# Shaping a Minibinder Against a Glycosyltransferase

The starting design is a 93-residue minibinder that lays its third and fourth helices across a patch of helices and loops on its target, a glycosyltransferase. All structures and binding effects described here are computed rather than measured.

Target sequence: MQRIIYVAGVNRKHLAEHADGVPFWLLSATLLRKYPSWLDGRLKGRKVRWDPGTFSEDAISYPRYRSYIDRYVRSSDDYLQYDEIGDAEATAWYLQDMRRRGYAPIPVMQGNMHYLLRTEPLVAVGGLVRMSKDARRRYLDELFYDHRPASQIHLLGMLNPEWFAPYEQARYGDNTSWIPRDEWNRRKTIEAWLKEYGDQWIEFIPRELVQMAMGF

Starting binder: SLQERIYRALDILIKKTLAGEKFTEDELALLAALKDAVFNTKEVDDKEFMSMAEDAVWLFLLSAASTSERALRFARRLVRRIYNDLKEDRENQ

Predicted structure:
């Protein structure tokens, strides 16, 4: 089965240059904050999955995230629901409210929201990065073998094929490991990333084909 | 301007909500007037501002009506993010 990885963390122009070879971008409304002028020239021929970025008290407000969707989300894009990390009741409320307002967000599963795995075509699962490898394995085994999702699943923050291969419905991932840090040798460029992972477990749609299909 | 009067009313009620204090009779009257202005005016062109104002009014009503600690913490969290966005917009004029 081919899987799709989104390049996450493209929040500055020079990072966008390094991510040019990847047609799937996960963009954070909180990290971008104001929609930058350089971004429009970079989105042609790409599919974007938008993320509210609600990991801090400094996250954009819920009404501002709705405005971001109204103004900047293209018909070719999709977007995660506004969520509250660590608060499944609030997260469920945001999903219901976004749908009542006419939005069609990707649900973000937390807590007892397992009913989504039977009703939704696509569900995002977070909180995985913070787990130890053993805890993450147990969690994903429970999710996929016990709950048996009908949904396709986006594993937030996951890149390594080991977290996808046992699970047929684990179709999407994203990661920031390509972004340089002060110790460059501990990070992989996108080229090295694609060379290691890209031909077996991760599918890339050539940017040129996406541009042709969208009439650019 | 009407938008400036709405902003000033929001600022008062937000600060009270973030402090965890109940609204006085005067503040409840202010909330009623704010609700009327926000939901009935056609004179404010700033759609994002008005969307934030509408959500804030809903949260003030929740805060005024509820005795649930969980509901009050939820309202305070959301009001804080709205306030931060409102202040950021005002500072960037």
């Amino acid at each position: 089965m081919q899987r799709i990885i989104y390049v996450a963390g493209v929040n500055r122009k020079h990072l966008a240059e390094h991510a040019d070879g990847v047609p799937f971008w996960l963009l954070s409304a909180t990290l971008l904050r104001k929609y930058p002028s350089w971004l429009d020239g970079r989105l042609k021929g790409r599919k974007v999955r938008w993320d509210p970025g609600t990991f801090s008290e400094d996250a954009i407000s819920y009404p501002r995230y709705r405005s971001y969707i109204d103004r900047y989300v293209r018909s070719s894009d999709d977007y995660l629901q506004y969520d509250e990390i660590g608060d499944a009741e609030a997260t469920a409320w945001y999903l219901q409210d976004m749908r009542r307002r006419g939005y069609a967000p990707i649900p973000v599963m937390q807590g007892n929201m397992h009913y989504l795995l039977r009703t939704e075509p696509l569900v995002a699962v977070g909180g995985l990065v913070r787990m130890s490898k053993d805890a993450r394995r147990r969690y994903l085994d429970e999710l996929f073998y016990d709950h048996r999702p009908a949904s396709q699943i986006h594993l937030l923050g996951m890149l390594n094929p080991e977290w996808f291969a046992p699970y047929e419905q684990a179709r999407y991932g994203d990661n920031t490991s390509w972004i340089p840090r002060d110790e460059w040798n501990r990070r992989k460029t996108i080229e090295a990333w694609l060379k290691e992972y890209g031909d077996q477990w991760i599918e890339f749609i050539p940017r040129e084909l996406v541009q042709m299909a969208m009439g650019f | 301007s009407l938008q400036e009067r709405i902003y000033r009313a929001l600022d008062i009620l937000i600060k009270k909500t973030l402090a965890g204090e109940k609204f006085t009779e005067d503040e409840l009257a202010l909330l009623a007037a704010l609700k009327d202005a926000v939901f009935n005016t056609k004179e404010v062109d700033d759609k994002e501002f008005m969307s934030m104002a509408e959500d804030a009014v809903w949260l003030f009503l929740l805060s005024a009506a509820s005795t649930s600690e969980r509901a009050l913490r939820f309202a305070r969290r959301l009001v804080r993010r709205i306030y931060n966005d409102l202040k950021e917009d005002r500072e960037n004029q």

At the centre of the interface, binder residues M52, D55 and I82 pack around the target's P63. On helix 3, the binder's E48, S51 and D55 face a group of target arginines: R64, R66, R71 and R101. Helix 4 sets F74 and L78 against the target's Y94 and extends R70, R77 and R81 toward an acidic stretch, the target's E84, D87 and E89. Near the end of that helix, the binder's D85 hydrogen-bonds to target S61, and its D89 pairs with target R64.

Each trial makes one or more mutations in the binder, always starting from the best design so far.

## Around the target's P63 and the charged flanks

Trial 1 combines A33→D and M52→H. A33, on helix 2, has no lasting contact with the target, while M52, on helix 3, packs against the target's P63. The binder with these mutations should bind much less avidly than the best design so far. No reliable bound arrangement emerges, so there are no new contacts to read, and the effects of the mutations cannot be separated.

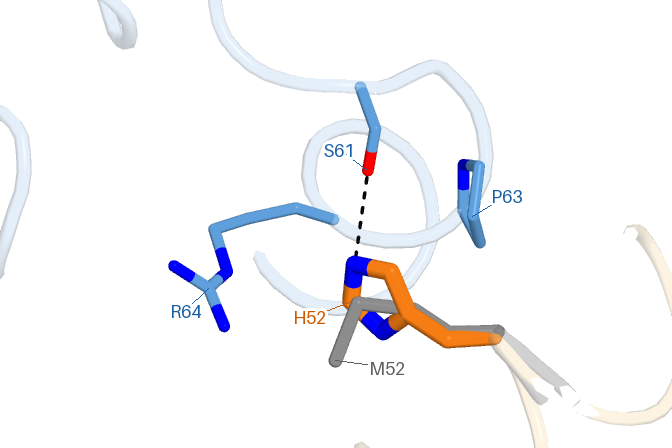
M52→H near target S61, P63 and R64, with the old side chain in gray, the new one in orange and the target's residues in blue. These views use one predicted model apiece and draw its polar contacts as dashes; some don't hold up in repeat predictions, and the text doesn't count them.

Trial 2 makes M52→H alone, replacing the methionine that lies against target P63. This variant is predicted to lose a great deal of affinity, and its position on the target becomes uncertain. The histidine is therefore enough to do the harm. A rigid, polar ring probably cannot follow the nonpolar surface of a proline as a flexible methionine does.

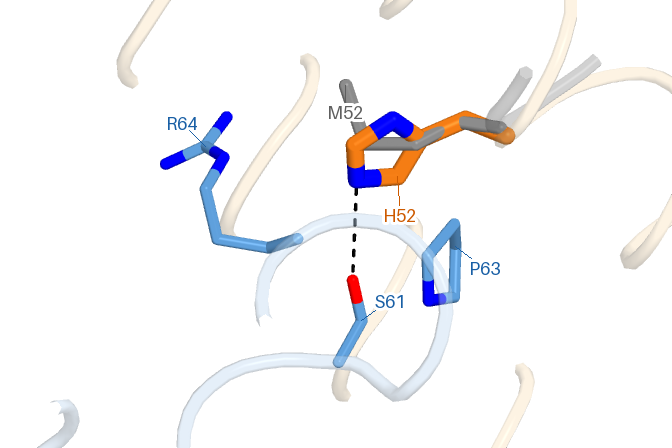
M52→H beside target S61, P63 and R64.

Trial 3 pairs M52→H, again facing target P63, with E48→D. E48, on helix 3, forms salt bridges with the target's R64 and R71 and rests against its S67. Carrying both mutations, the binder is expected to bind far worse than the best design so far. It finds no dependable placement. Since M52→H does the same alone, the trial says little about the aspartate.

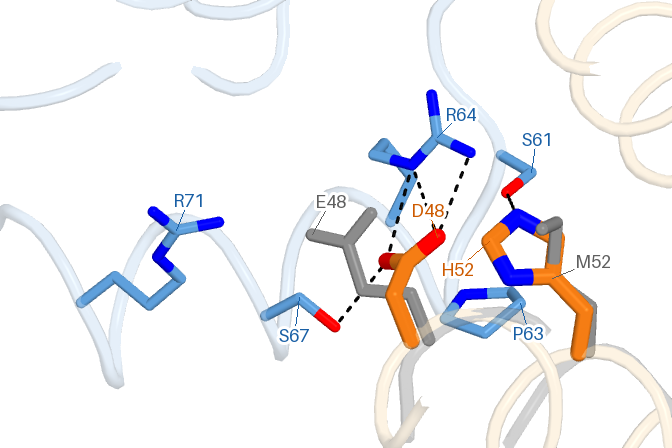
E48→D and M52→H with target S61, P63, R64, S67 and R71.

Trial 4 moves to helix 4 with R70→N and I82→Q. The binder's R70 forms salt bridges with target D87 and E89, and its I82 touches target P63. Modelled binding after these mutations is far worse than that of the best design so far, and the complex is poorly defined. The variant gives up both a positive charge and a hydrophobic side chain, and either loss could matter.

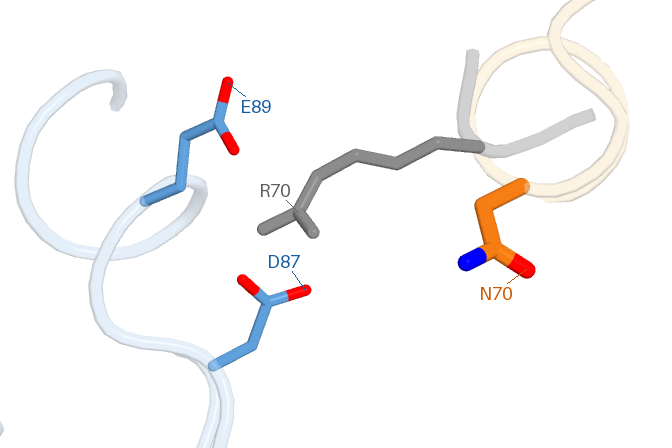
R70→N near target D87 and E89, with the variant laid onto the earlier design's pose.

Trial 5 makes only I82→S, at the helix 4 contact with target P63. With this mutation, computed binding comes out much weaker than for the best design so far. No clear docking remains. Serine is small and polar, so it likely leaves bare the part of the proline that isoleucine covers.

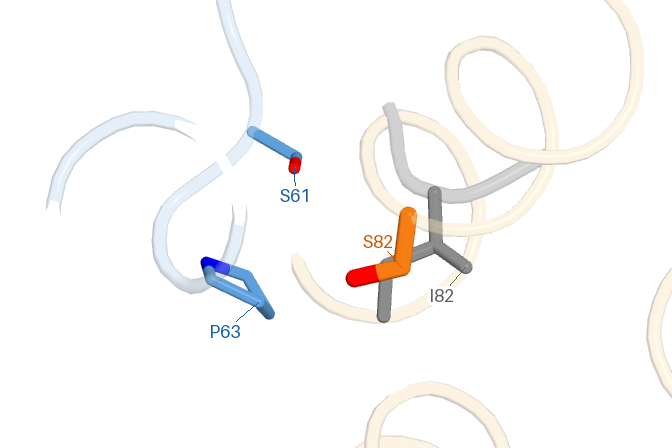
I82→S beside target S61 and P63.

Trial 6 makes only E48→D, shortening the glutamate that contacts target R64, S67 and R71. For this variant, predicted affinity rises relative to the best design so far. D48 keeps the salt bridge to target R71, gives up the one to R64 and now hydrogen-bonds to S67. The shorter side chain may hold its charge in a better place, with less freedom to lose on binding. E48→D is carried forward. Its benefit is invisible in trial 3, which shows how one mutation can mask another.

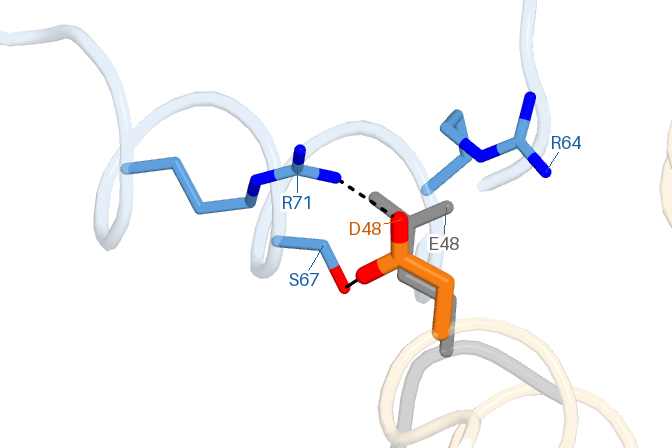
E48→D with target R64, S67 and R71.

## Along helix 4 and the loop before the target's P63

Trial 7 combines M52→I and D85→K. M52 touches target P63, while D85, on helix 4, hydrogen-bonds to the backbone and side chain of target S61 and leans on target R64. The binder with this pair should bind much less avidly than the best design so far. Its bound position is unresolved. Lysine cannot accept hydrogen bonds as aspartate does and would bring a positive charge near target R64, while the branched isoleucine may fit poorly. Either could be responsible.

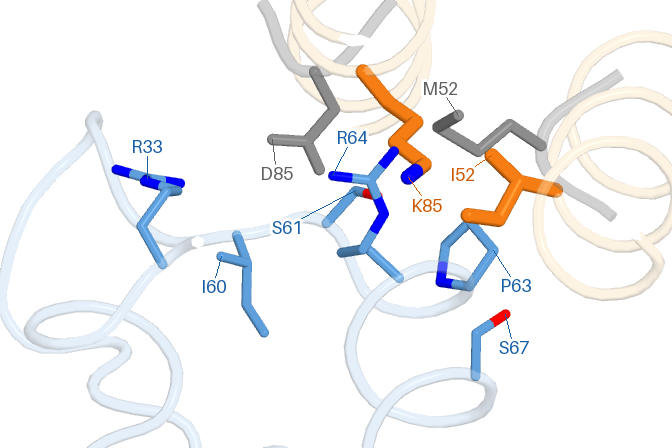
D85→K and M52→I near target S61, P63 and R64, with the variant laid onto the earlier design's pose.

Trial 8 makes F74→N on helix 4. In the best design so far, this phenylalanine nestles against the target's A90, W93 and Y94. The variant is predicted to lose affinity by a wide margin. N74 only grazes target D87, and the binder's R70 no longer packs against target E89. A small amide is probably a poor substitute for a broad ring on this hydrophobic, aromatic surface.

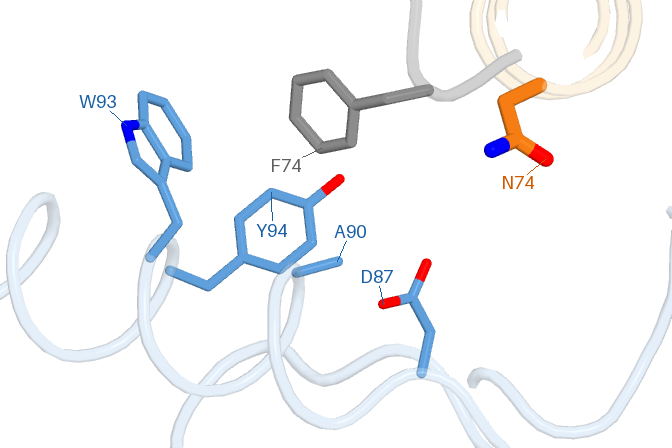
F74→N with target D87, A90, W93 and Y94.

Trial 9 makes R81→H, also on helix 4. The arginine runs along the target's A59 and S61, hydrogen-bonds to its Y82 and forms a salt bridge with its E84. Carrying histidine, the binder is expected to bind far worse than the best design so far. No trustworthy complex results. Histidine is shorter and mostly uncharged, so it likely cannot both lie along the loop and pair with the glutamate.

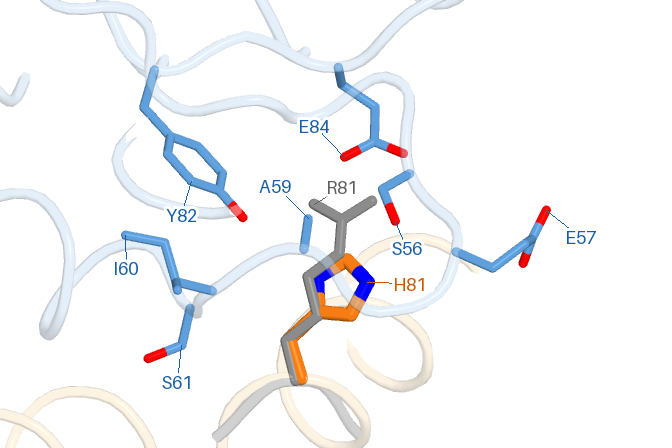
R81→H among target residues including A59, S61, Y82 and E84.

## Helix 3 and the target's R66

Trial 10 makes D55→R. This helix 3 aspartate touches target P63 and forms salt bridges with target R66 and R101. Modelled binding after the mutation is far worse than that of the best design so far, and the binder has no settled place on the target. The likely cause is the reversed charge, which would set an arginine against the target's own arginines.

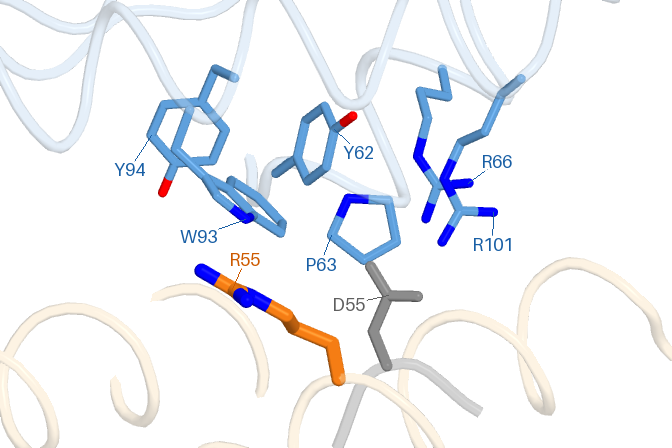
D55→R among target residues including P63, R66 and R101.

Trial 11 combines A33→S and S51→D. A33 makes no steady contact, while S51, on helix 3, hydrogen-bonds to target R66. With these mutations, computed binding comes out weaker than for the best design so far. S33 remains out of contact, and D51 merely brushes target P63 and R66. The lost hydrogen bond is a plausible cause, although S51→D is not tested alone. An acid placed near an arginine does not necessarily form a salt bridge.

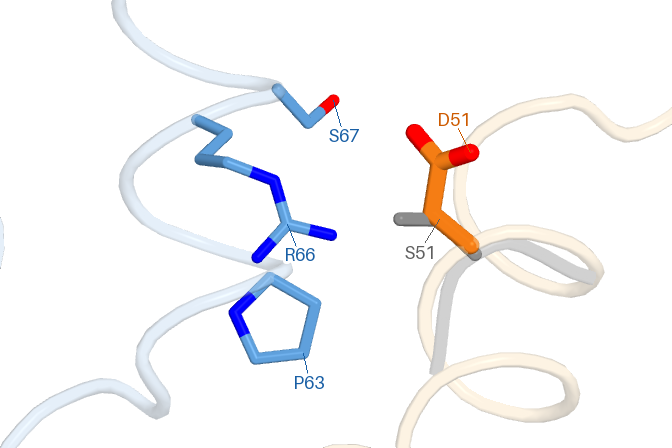
S51→D with target P63, R66 and S67.

Trial 12 combines M52→F and D55→E. Both original residues touch target P63, and D55 also pairs with target R66 and R101. For this variant, predicted affinity falls sharply relative to the best design so far. F52 packs against target P63 and R64, and E55 still touches P63, but the salt bridges are gone. The binder's F74 also loses contact with target W93 and Y94. The larger side chains may shift the binder out of register, though the share of each is unknown.

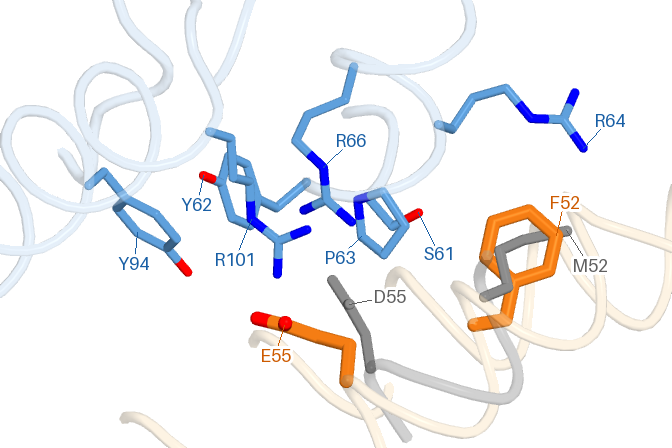
D55→E and M52→F among target residues including P63, R64, R66 and R101.

## Beside the target's S61 and P63

Trial 13 combines R81→M and D85→E on helix 4. R81 contacts target A59, S61, Y82 and E84, while D85 hydrogen-bonds to target S61 and touches target R64. The binder with both mutations should bind much less avidly than the best design so far. It cannot be placed with confidence. Methionine offers length without charge, and glutamate keeps its charge at a longer reach, so either might disrupt the polar network around the target loop.

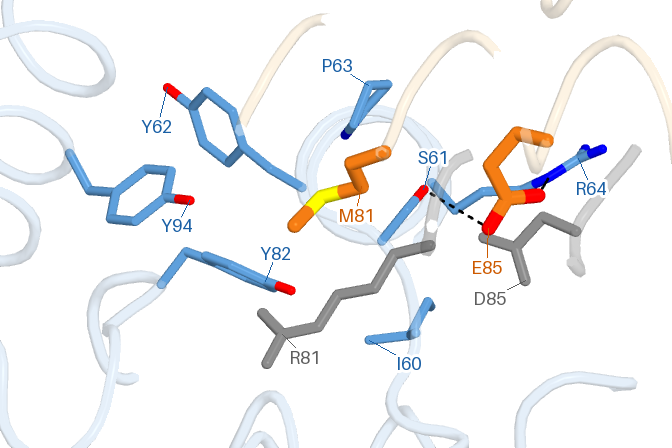
R81→M and D85→E among target residues including S61, R64 and Y82.

Trial 14 combines D45→K with M52→H. D45 lies in a binder loop with no persistent target contact, and M52 sits on target P63. The variant is predicted to lose much of its affinity, and no definite binding mode appears. M52→H is enough to account for this, and the lysine does not rescue it.

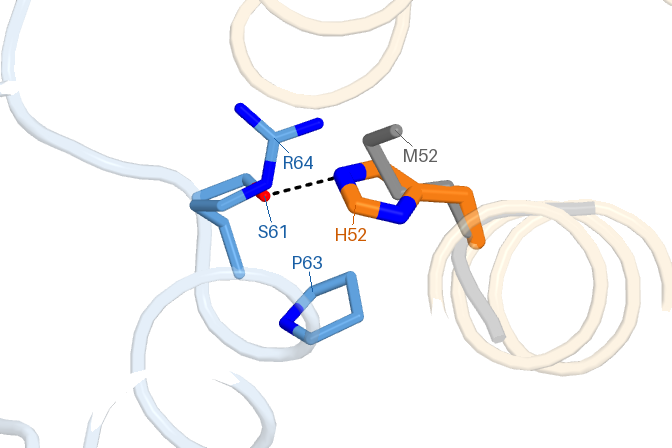
M52→H near target S61, P63 and R64.

Trial 15 makes R81→E, replacing the arginine that lies along target A59 and S61 and reaches target Y82 and E84. Carrying glutamate, the binder is expected to bind far worse than the best design so far. The complex is too uncertain to show new contacts. Repulsion from target E84 is a likely reason, and together with trial 9 the result suggests that this position needs a long, positive side chain.

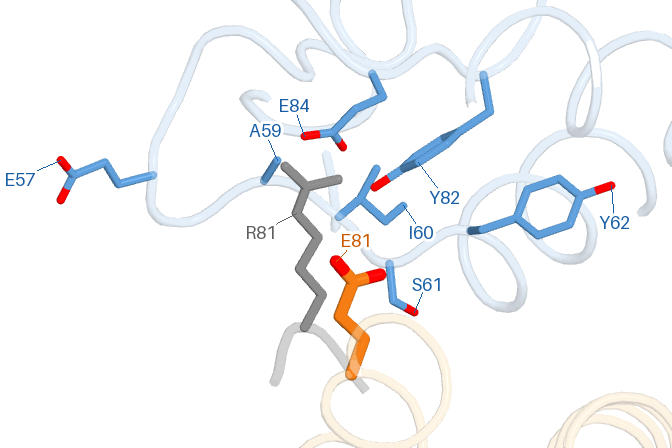
R81→E among target residues including A59, S61, Y82 and E84.

Trial 16 makes M52→V at the helix 3 contact with target P63. Modelled binding after this mutation is far worse than that of the best design so far, with no convincing fit to the target. Valine is nonpolar, but it is short, branches close to the backbone and is less at home in a helix. Hydrophobicity alone seems insufficient here, and methionine's reach and flexibility probably matter as well.

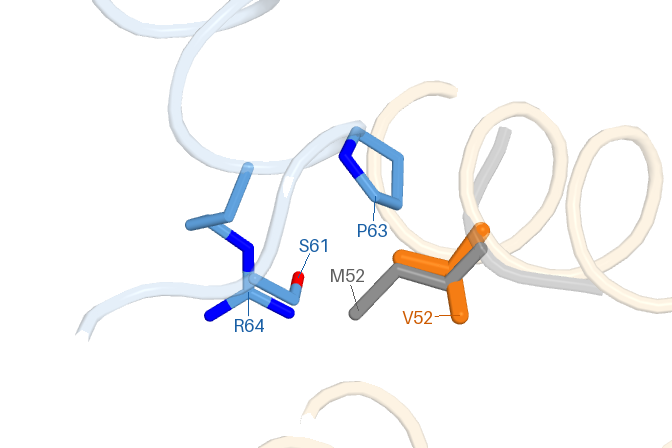
M52→V beside target S61, P63 and R64.

## The target's aromatic patch and its neighbouring helix

Trial 17 makes L78→M on helix 4. In the best design so far, this leucine rests against target S61 and Y62. With methionine, computed binding comes out stronger. M78 keeps the contact with target Y62 and touches target Y94 in place of S61. Its unbranched chain and polarizable sulfur may adapt better to the tyrosine rings. L78→M is carried forward alongside E48→D.

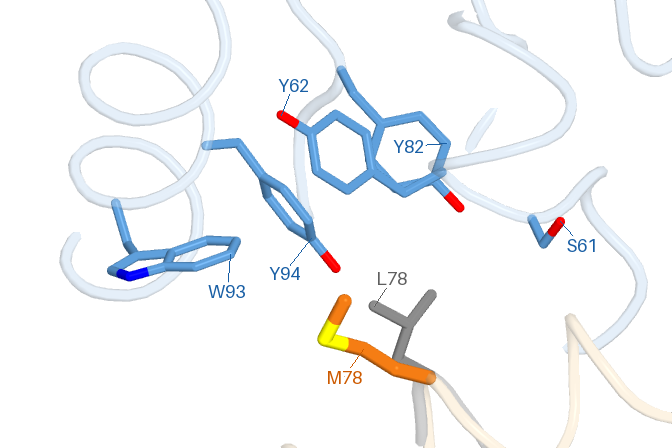
L78→M with target S61, Y62, Y82, W93 and Y94.

Trial 18 combines S51→F and W58→F on helix 3. S51 hydrogen-bonds to target R66, while W58 has no stable contact with the target. For this variant, predicted affinity rises relative to the best design so far. F51 spreads over target P63, R66 and S67, and F58 meets target W93. Meanwhile, the binder's R81 loses a hydrogen bond to the backbone of target S56 and its contact with target A59. The added nonpolar packing probably outweighs these losses and that of the serine's hydrogen bond, but neither mutation can be credited alone. Both are kept.

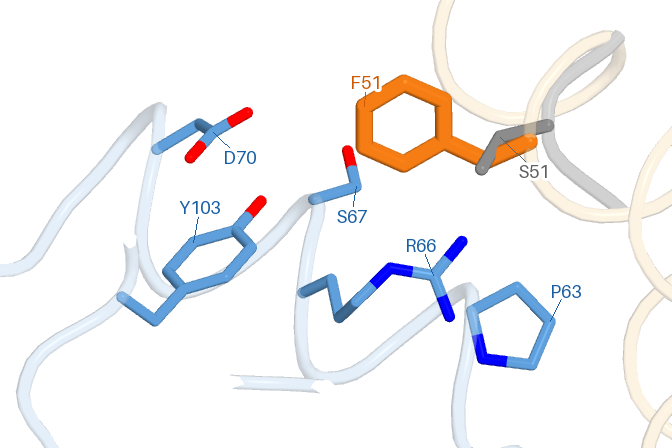
S51→F with target P63, R66, S67, D70 and Y103.

## The interface as a whole

The best design overall carries E48→D, S51→F, W58→F and L78→M. It is predicted to bind far better than the starting design, and its interface is modelled with confidence.

Final binder: SLQERIYRALDILIKKTLAGEKFTEDELALLAALKDAVFNTKEVDDKDFMFMAEDAVFLFLLSAASTSERALRFARRMVRRIYNDLKEDRENQ

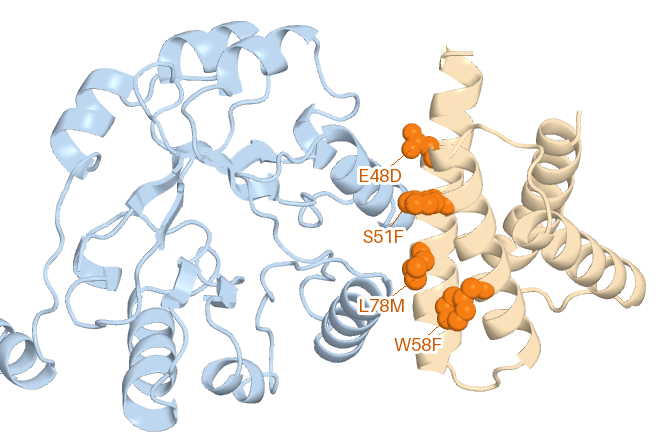
The whole final complex, with the target in pale blue, the binder in pale orange and the side chains that differ from the start as orange spheres.

The predictions favor a binder that covers the target's P63 and nearby aromatic residues with well-fitted nonpolar side chains. The binder's F51, M52 and I82 surround the proline. Its F74 covers target A90, W93 and Y94, its M78 lies against target Y62 and Y94, and its F58 adds a contact with target W93.

Around this core, the predictions favor complementary charges. On helix 3, short acidic side chains suit the target's arginines, with binder D48 facing R71 and binder D55 facing R66 and R101. On helix 4, binder position 81 calls for an arginine that reaches target Y82 and E84. The binder's R70 and R77 also meet the acidic stretch, its D85 holds target S61, and its E88 and D89 pair with target R33 and R64, respectively, although no trial isolates their contributions.

The predictions disfavor polar replacements at binder positions 52, 74 and 82, a short branched residue at 52, histidine at 81 and reversed charges at 55 or 81. They favor keeping those anchors and refining the fit of the side chains around them.